# Mutating a nanobody against a thioredoxin domain-containing protein

Target, a thioredoxin domain-containing protein or one domain of it: MKWNATVIALFVTLVNYSQVKDDISIVQYSAEFLKEKEISLKSFKDYNTQVLYLSKDKKIFEKENIKYLPTVILYNDGNEILRIDGGIKLSLPENTNKQIQEEINLILRNRF

Starting nanobody (VHH): QVQLQESGGGLVQAGGSLRLSCAGSGRTFSNYVIAWFRQAPGKEREFVSSIIWSTGSTVYRDSVKGRFTIARDNAANAVYLQMNSLKPEDTAVYYCAAFEIGEVELYWGQGTQVTVSS

A model of the two together, with the target as the first chain:
């Protein structure tokens, strides 16, 4: 029996709305006009990484109570561990990636 | 909250020019980033250009750099998008959007149609 269009549309909607927060995940919440203010997540390539844009993903920004852009959030198993934002200046602190790595190191140490 | 009204769209031949306007009411733009987005039929809405009102700092998508210019007019509480050397690929509904600094909200205008004929 073929998968009906209504069920397919529902699954696609749920998948398209989801964000990655499983395991160690780093999510950057941004806007297209801030591309030069974004940090690179390449140093976190061994973990789940994602960049979301306000113009496309507004409901996720609301759910996560994002107040400033850019905002970077570190999650561990769906729990927010660290939140760093650009504030009124729209500019993340220059030590942002260092702070994230330090928290990741703590998470990994405590996994014994 | 800010209200946005776009104007200036129309039909133009390739190589021509148009100037879009985005007028703000209800609030001044002083604490906003004002941006233009566009959406062609069957495609996702895409970013075009932006200006931070307070600093005048601008951003452009690569495909419009050198052809489009965004500018502000403080007295009119308005932003303009000057579009030169228009191509058929620029055909879309153009939307003005306002981002209020300190609150993560995008306010959208109703859009203005730009049609570039070959």
């Amino acid at each position: 029996m073929k998968w009906n269009a209504t069920v397919i549309a529902l699954f696609v909607t749920l998948v398209n709305y989801s964000q990655v927060k499983d395991d160690i995940s780093i999510v950057q919440y941004s806007a297209e006009f801030l591309k030069e203010k974004e940090i690179s997540l390449k140093s976190f390539k061994d973990y789940n990484t994602q960049v979301l844009y306000l113009s496309k993903d507004k409901k996720i920004f609301e759910k996560e109570n994002i107040k400033y852009l850019p905002t970077v959030i570190l999650y561990n198993d769906g729990n927010e561990i660290l939140r760093i934002d650009g504030g009124i200046k729209l500019s993340l602190p220059e030590n942002t990636n260092k702070q994230i790595q330090e928290e990741i190191n703590l998470i990994l140490r405590n996994r014994f | 909250q800010v209200q946005l009204q776009e104007s200036g769209g129309g039909l133009v031949q390739a190589g021509g020019s148009l100037r879009l306007s985005c007028a703000g009411s209800g609030r001044t733009f002083s604490n906003y980033v004002i941006a233009w987005f566009r959406q062609a039929p069957g495609k996702e809405r895409e970013f075009v250009s932006s200006i931070i009102w307070s600093t005048g700092s601008t951003v452009y998508r690569d495909s419009v750099k050198g052809r489009f210019t965004i500018a502000r007019d403080n007295a009119a509480n308005a932003v303009y998008l000057q579009m030169n050397s228009l191509k058929p690929e620029d055909t879309a509904v153009y939307y003005c959007a306002a981002f209020e600094i300190g609150e993560v909200e995008l306010y959208w205008g109703q859009g203005t149609q730009v049609t570039v004929s070959s």

The site on the target comprised the loop residues Phe33, Leu34, Ile66 to Leu69 and Gly87 to Leu90, together with the helical residues Glu36, Lys37, Leu54 and Lys58. It was a largely hydrophobic surface with charges scattered around it. Nothing here was measured: every structure and every change in binding came from computation. Residues are numbered sequentially along each chain, without an antibody numbering scheme.

In the starting model, the nanobody's Val33 in CDR1 and Phe47 in the framework lay against target Phe33. CDR3 supplied much of the rest, through the nonpolar Phe99, Ile101, Val104 and Leu106 and a salt bridge from Glu105 to target Lys58. Each variant was made from, and compared with, the best design so far, called the reference. All mutations were in the nanobody.

## p.Ser50Tyr and p.Val59Asn

The first variant changed two CDR2 residues, Ser50 and Val59, which both only grazed target Phe33. The pair was predicted to improve binding and became the reference.

Tyr50 packed against target Phe33 and hydrogen-bonded to Glu36, while Asn59 lay against that same glutamate. The nanobody also shifted. Its Phe37 left target Glu32 and Ser55 for Phe33, its Ile52 reached target Leu90, and its Ile101 reached target Tyr68. Tyrosine plausibly suited a spot where an aromatic ring adjoins a carboxylate, but the gain could not be assigned to either mutation alone.

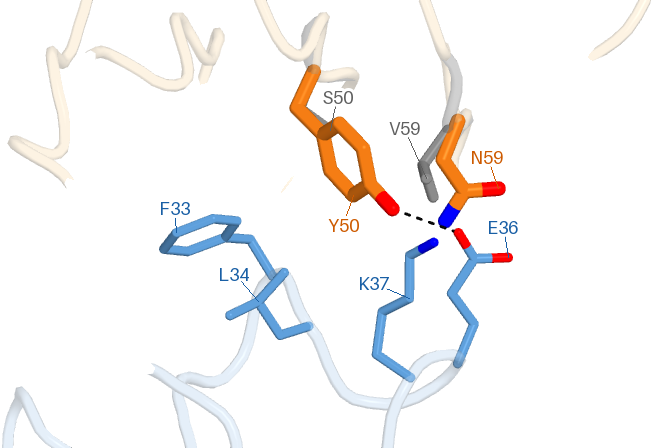
The p.Ser50Tyr and p.Val59Asn sites near target Phe33, Leu34, Glu36 and Lys37, with the old binder laid onto the new pose, old side chains in gray, new ones in orange and target residues in blue. In every panel, a dashed line is a polar contact in that particular model; the text follows the consensus of the predictions, so the two can differ.

## p.Gly102Pro

Gly102 in CDR3 made a main-chain hydrogen bond with the backbone of target Lys67. With proline in its place, the variant ranked lower.

Pro102 rested on target Lys67 and Tyr68, but the backbone bond was gone. Proline has no amide hydrogen and restricts the main chain, so it may have held the loop in a less suitable shape.

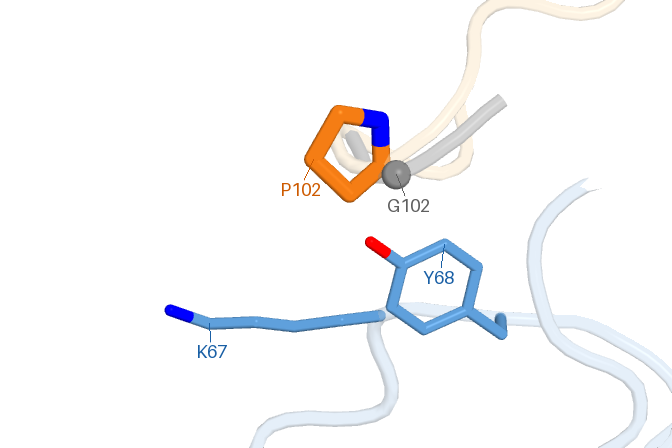
Close-up of p.Gly102Pro with target Lys67 and Tyr68.

## p.Val33Phe and p.Phe99Thr

The nanobody's Val33 touched target Phe33 and Leu90, and its Phe99 sat against target Phe33, Leu54 and Leu69. When the former became phenylalanine and the latter threonine, predicted affinity fell sharply.

The variant could not be placed reliably, so there were no new contacts to read. Threonine may have left a hollow among the hydrophobic residues, or the new ring may have crowded its neighbors; the two effects could not be separated.

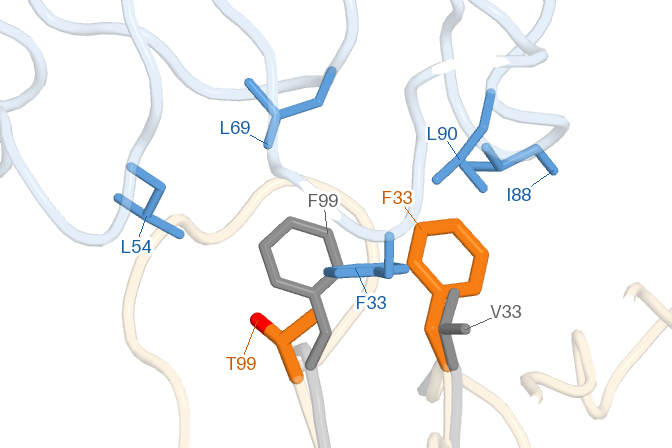
The p.Val33Phe and p.Phe99Thr variant laid onto the earlier design's pose, with target Phe33, Leu54, Leu69, Ile88 and Leu90.

## p.Tyr50His and p.Gly102Ala

This variant replaced Tyr50, which engaged target Phe33 and Glu36, along with Gly102, the backbone partner of target Lys67. It ranked far below the reference.

His50 hardly reached target Phe33 and made no hydrogen bond to Glu36. Ala102 touched target Tyr68 but lacked the bond to Lys67. The smaller, more polar imidazole was probably a poor substitute for tyrosine, although either mutation could have contributed.

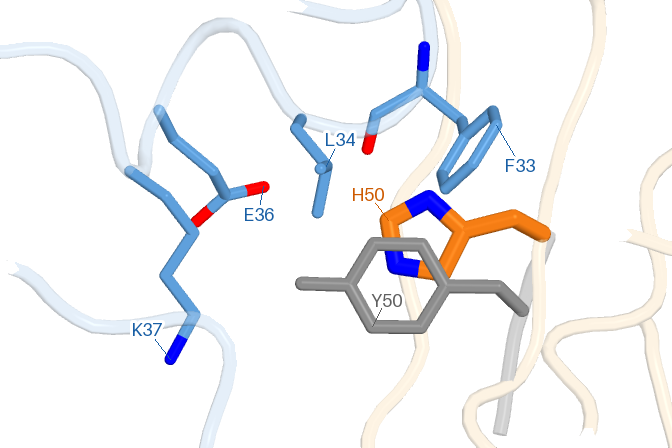
Close-up of p.Tyr50His with target Phe33, Leu34, Glu36 and Lys37.

## p.Val33Thr

Here the nanobody's Val33, lying against target Phe33 and Leu90, was changed alone to threonine. The mutation was predicted to impair binding.

Thr33 only brushed those two residues, and the nanobody's Tyr50 and Asn59 lost their interactions with target Glu36. Threonine has nearly the shape of valine, with a hydroxyl in place of a methyl, which suggested that the nonpolar character of this position mattered.

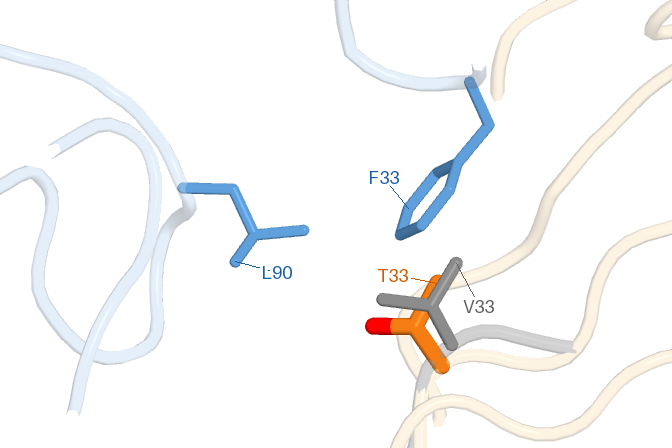
Close-up of p.Val33Thr with target Phe33 and Leu90.

## p.Tyr50Gln

Glutamine replaced Tyr50, whose ring lay on target Phe33 and whose side chain hydrogen-bonded to Glu36. Predicted affinity fell steeply.

No dependable model of the complex emerged. Glutamine can donate a hydrogen bond but has no flat aromatic face. Taken with the histidine variant, this pointed to a need for a large ring beside target Phe33.

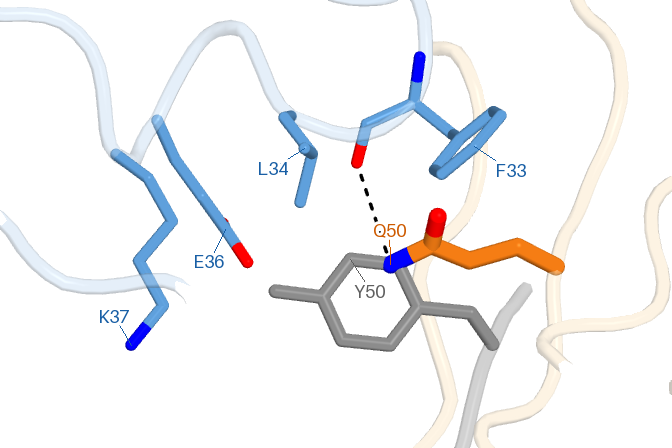
Close-up of p.Tyr50Gln with target Phe33, Leu34, Glu36 and Lys37.

## p.Val104Asn

In the reference, Val104 of CDR3 packed against target Leu54 and Lys67. An asparagine here ranked higher and was carried forward.

Asn104 kept the contact with target Leu54 and hydrogen-bonded to the backbone of Ile66, while the nanobody's Gly102 gave up its bond to target Lys67. The likely explanation was that this loop of the target exposes main-chain polar groups, which a short amide can satisfy and valine cannot.

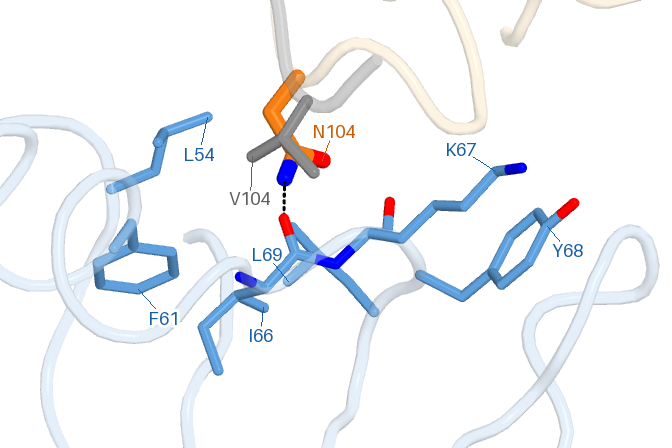
Close-up of p.Val104Asn with target Leu54, Phe61 and Ile66 to Leu69.

## p.Asn59Lys

Asn59 in CDR2, which lay against target Glu36, was changed to lysine. The variant ranked below the reference.

Lys59 kept that contact and added a salt bridge to the glutamate, so the contacts did not explain the loss. Surface ion pairs often repay little of the cost of shedding water and ordering a long side chain, which may have applied here.

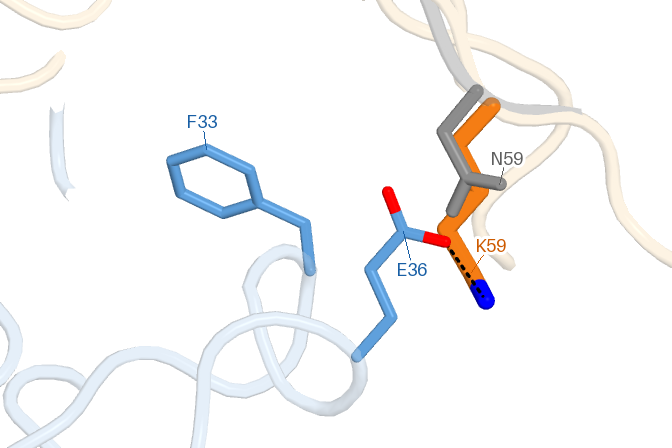
Close-up of p.Asn59Lys with target Phe33 and Glu36.

## p.Ile52Trp

Ile52 in CDR2 packed against target Leu90. Substituting tryptophan was predicted to impair binding severely.

Trp52 still touched Leu90, but the surrounding interface rearranged. The nanobody's Phe37 lost target Phe33, Tyr50 lost target Leu34, and Ile101 lost target Tyr68. Its framework met target Glu32 instead, and its Glu44 formed a salt bridge with target Lys56. The bulky indole seemed to have levered the nanobody out of its better hydrophobic fit.

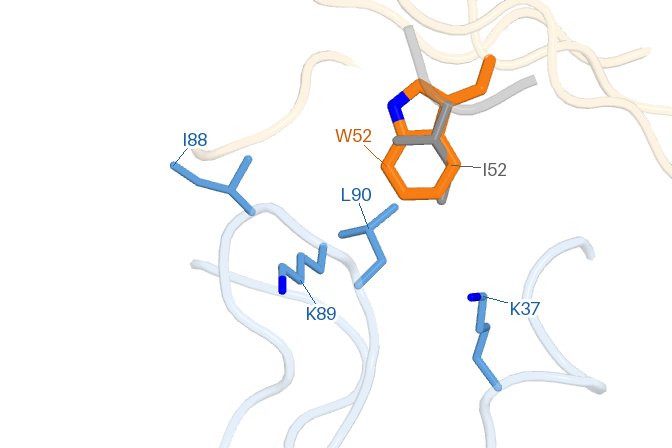
Close-up of p.Ile52Trp with target Lys37, Ile88, Lys89 and Leu90.

## p.Gly102Ser

By this point Gly102 made only glancing contact with target Lys67 and Tyr68. Changing it to serine left predicted affinity about the same, and the reference kept its glycine.

Ser102 packed against both residues, and the nanobody's Asn104 gained a hydrogen bond to the backbone of target Lys67, with no net benefit. A small side chain apparently fitted here, at least once Gly102 no longer had a backbone bond to lose.

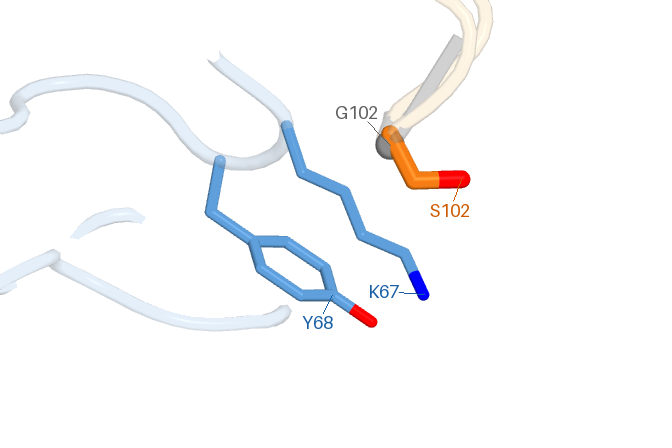
Close-up of p.Gly102Ser with target Lys67 and Tyr68.

## p.Ser54Thr

The nanobody's Ser54 in CDR2 just skimmed target Ile88. The threonine variant ranked level with the reference and was not kept.

Thr54 had no persistent contact with the target. The position probably lay too far toward the rim for an extra methyl to matter.

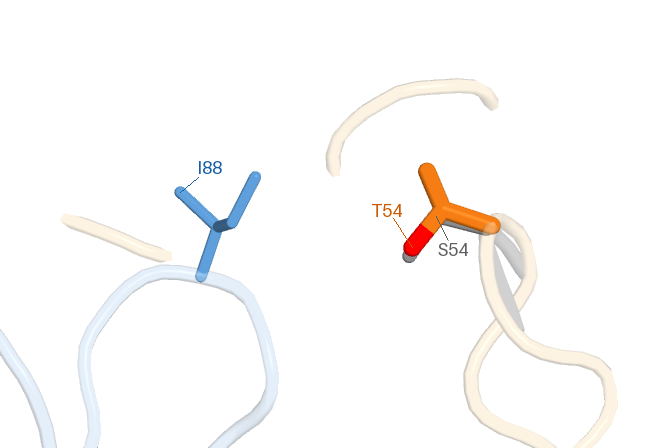
Close-up of p.Ser54Thr with target Ile88.

## p.Phe99Glu

Phe99, the CDR3 ring that spanned target Phe33, Leu54 and Leu69, was replaced on its own by glutamate. The result ranked far lower.

Its position on the target was uncertain. In the reference geometry, the mutation would have removed a ring from a hydrophobic cluster and put a charge in its place. Threonine had also done poorly here, though in a double mutant, and both results were consistent with Phe99 acting as an anchor.

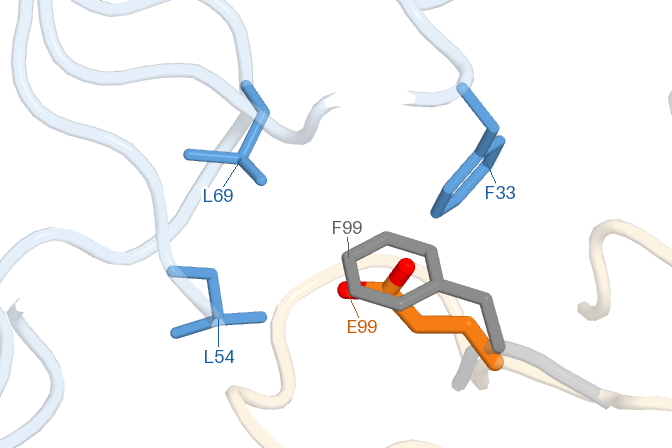
The p.Phe99Glu variant laid onto the earlier design's pose, with target Phe33, Leu54 and Leu69.

## p.Phe99Glu and p.Asn104Phe

The same replacement of Phe99 was combined with phenylalanine in place of Asn104, which touched target Leu54 and bonded to the Ile66 backbone. Predicted affinity again fell heavily.

This complex could not be modelled with confidence either. A ring at position 104 did not make up for the one removed at 99, but since p.Phe99Glu alone was so costly, little could be learned about Phe104 itself.

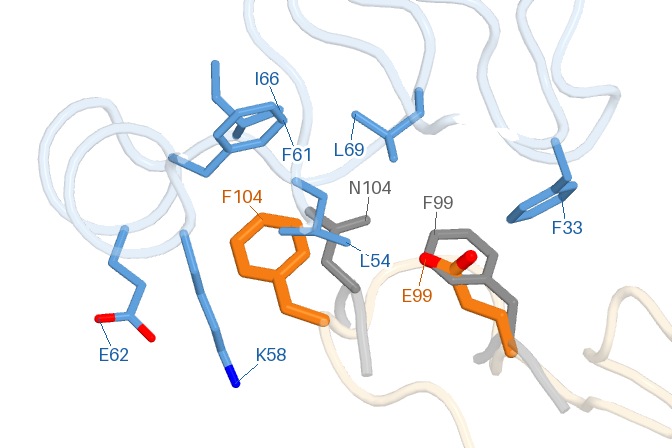
Close-up of p.Phe99Glu and p.Asn104Phe with target Phe33, Leu54, Lys58, Phe61, Glu62, Ile66 and Leu69.

## p.Asn104Gly

Glycine removed the Asn104 side chain that met target Leu54 and the main chain of Ile66. A large fall in predicted affinity followed.

Gly104 scarcely touched target Leu54, Ile66 or Lys67. The nanobody's Gly102 recovered its bond to target Lys67 and its Leu106 reached target Leu54, but these did not compensate. Since valine had served tolerably and asparagine better, the position seemed to need some bulk as well as to reward hydrogen bonding. Glycine may also have loosened the loop.

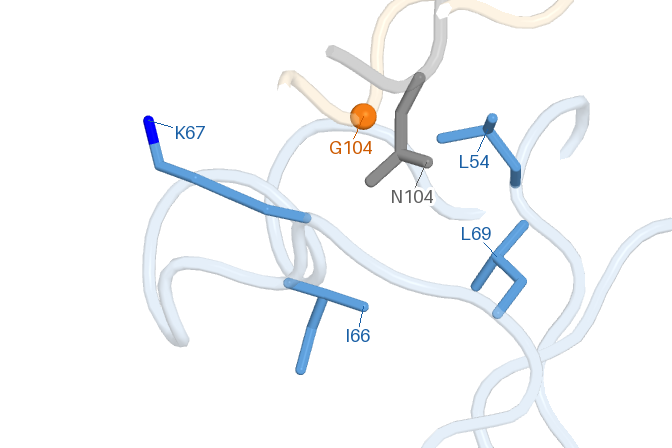
Close-up of p.Asn104Gly with target Leu54, Ile66, Lys67 and Leu69.

## p.Leu106Phe

Leu106 in CDR3 had touched target Leu54 and Ser55 at the start, but had no consistent partner in the reference. With phenylalanine there, predicted affinity rose, and the variant became the new reference.

Phe106 packed against target Phe33, and the nanobody's Asn104 added a hydrogen bond to the backbone of target Lys67. The longer, flat side chain probably closed a gap that leucine had left beside the target's ring.

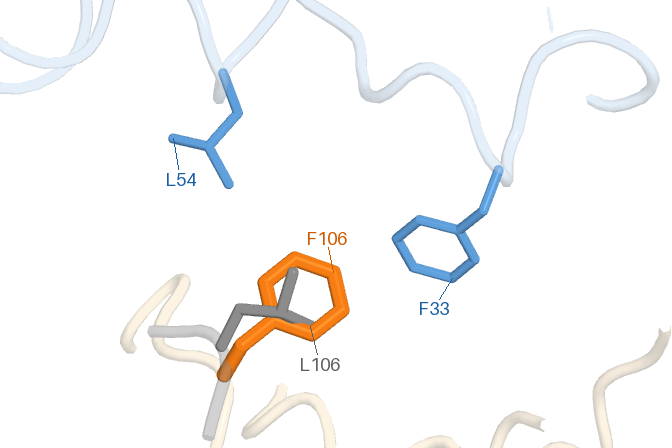
Close-up of p.Leu106Phe with target Phe33 and Leu54.

## p.Ser54Asp and p.Phe106Tyr

This variant changed the nanobody's Ser54, at the fringe of target Ile88, and its Phe106, against target Phe33. The combination ranked lower, and the reference stood.

Asp54 made no lasting contact, while Tyr106 touched both target Phe33 and Leu54, so the contacts offered no clear cause. A hydroxyl in nonpolar surroundings or the added negative charge might have been responsible, but neither mutation was tried alone.

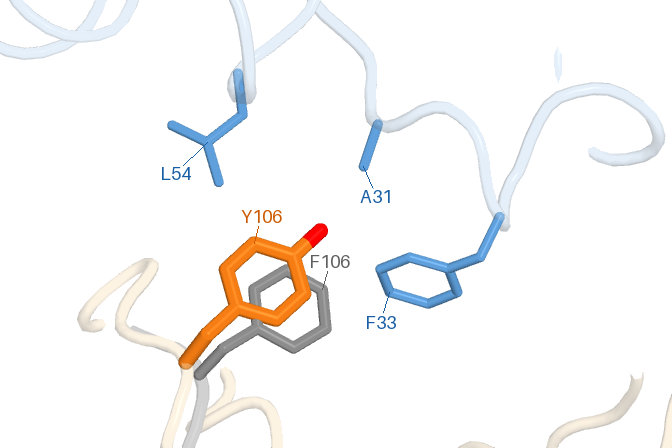
Close-up of p.Phe106Tyr with target Ala31, Phe33 and Leu54.

## The final design and what the target favored

The best design carried p.Ser50Tyr, p.Val59Asn, p.Val104Asn and p.Leu106Phe. It ranked far above the start, and its interface was predicted with confidence.

Final nanobody: QVQLQESGGGLVQAGGSLRLSCAGSGRTFSNYVIAWFRQAPGKEREFVSYIIWSTGSTNYRDSVKGRFTIARDNAANAVYLQMNSLKPEDTAVYYCAAFEIGENEFYWGQGTQVTVSS

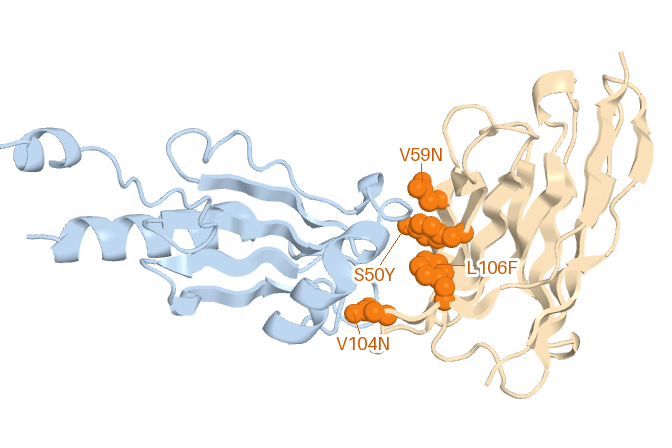
The whole final complex, with the target in pale blue, the nanobody in pale orange and the side chains that differ from the start as orange spheres.

Above all, the predictions favored enclosing target Phe33 in nonpolar and aromatic side chains, supplied by the nanobody's Val33, Phe37, Phe47, Tyr50, Phe99 and Phe106. Phe99 also covered target Leu54 and Leu69. Tyr50 ended up against target Leu34 as well, without its earlier hydrogen bond to Glu36, again suggesting that the ring mattered most. Around target Leu90, the models favored the moderate aliphatic bulk of the nanobody's Ile52, alongside Ile101, which also reached target Tyr68 and Ile88.

The clearest polar preference was for a short amide at nanobody position 104, bonded to the backbone of target Ile66 and Lys67 while packing against Leu54 and Leu69. Salt bridges joined the nanobody's Glu105 to target Lys58 and its Lys65 to target Glu36, although its Asp62 lay close to that same glutamate. None of these three nanobody residues was mutated, so their contributions remained unknown.

In the nanobody, the predictions argued against polar or charged replacements for Val33, Tyr50 and Phe99, and against tryptophan at 52, lysine at 59, proline at 102 and glycine at 104. Threonine at 54 and serine at 102 were tolerated without gain. On this surface they favored well-fitted hydrophobic packing and hydrogen bonds to the exposed backbone, and an added salt bridge did not by itself raise a design's rank.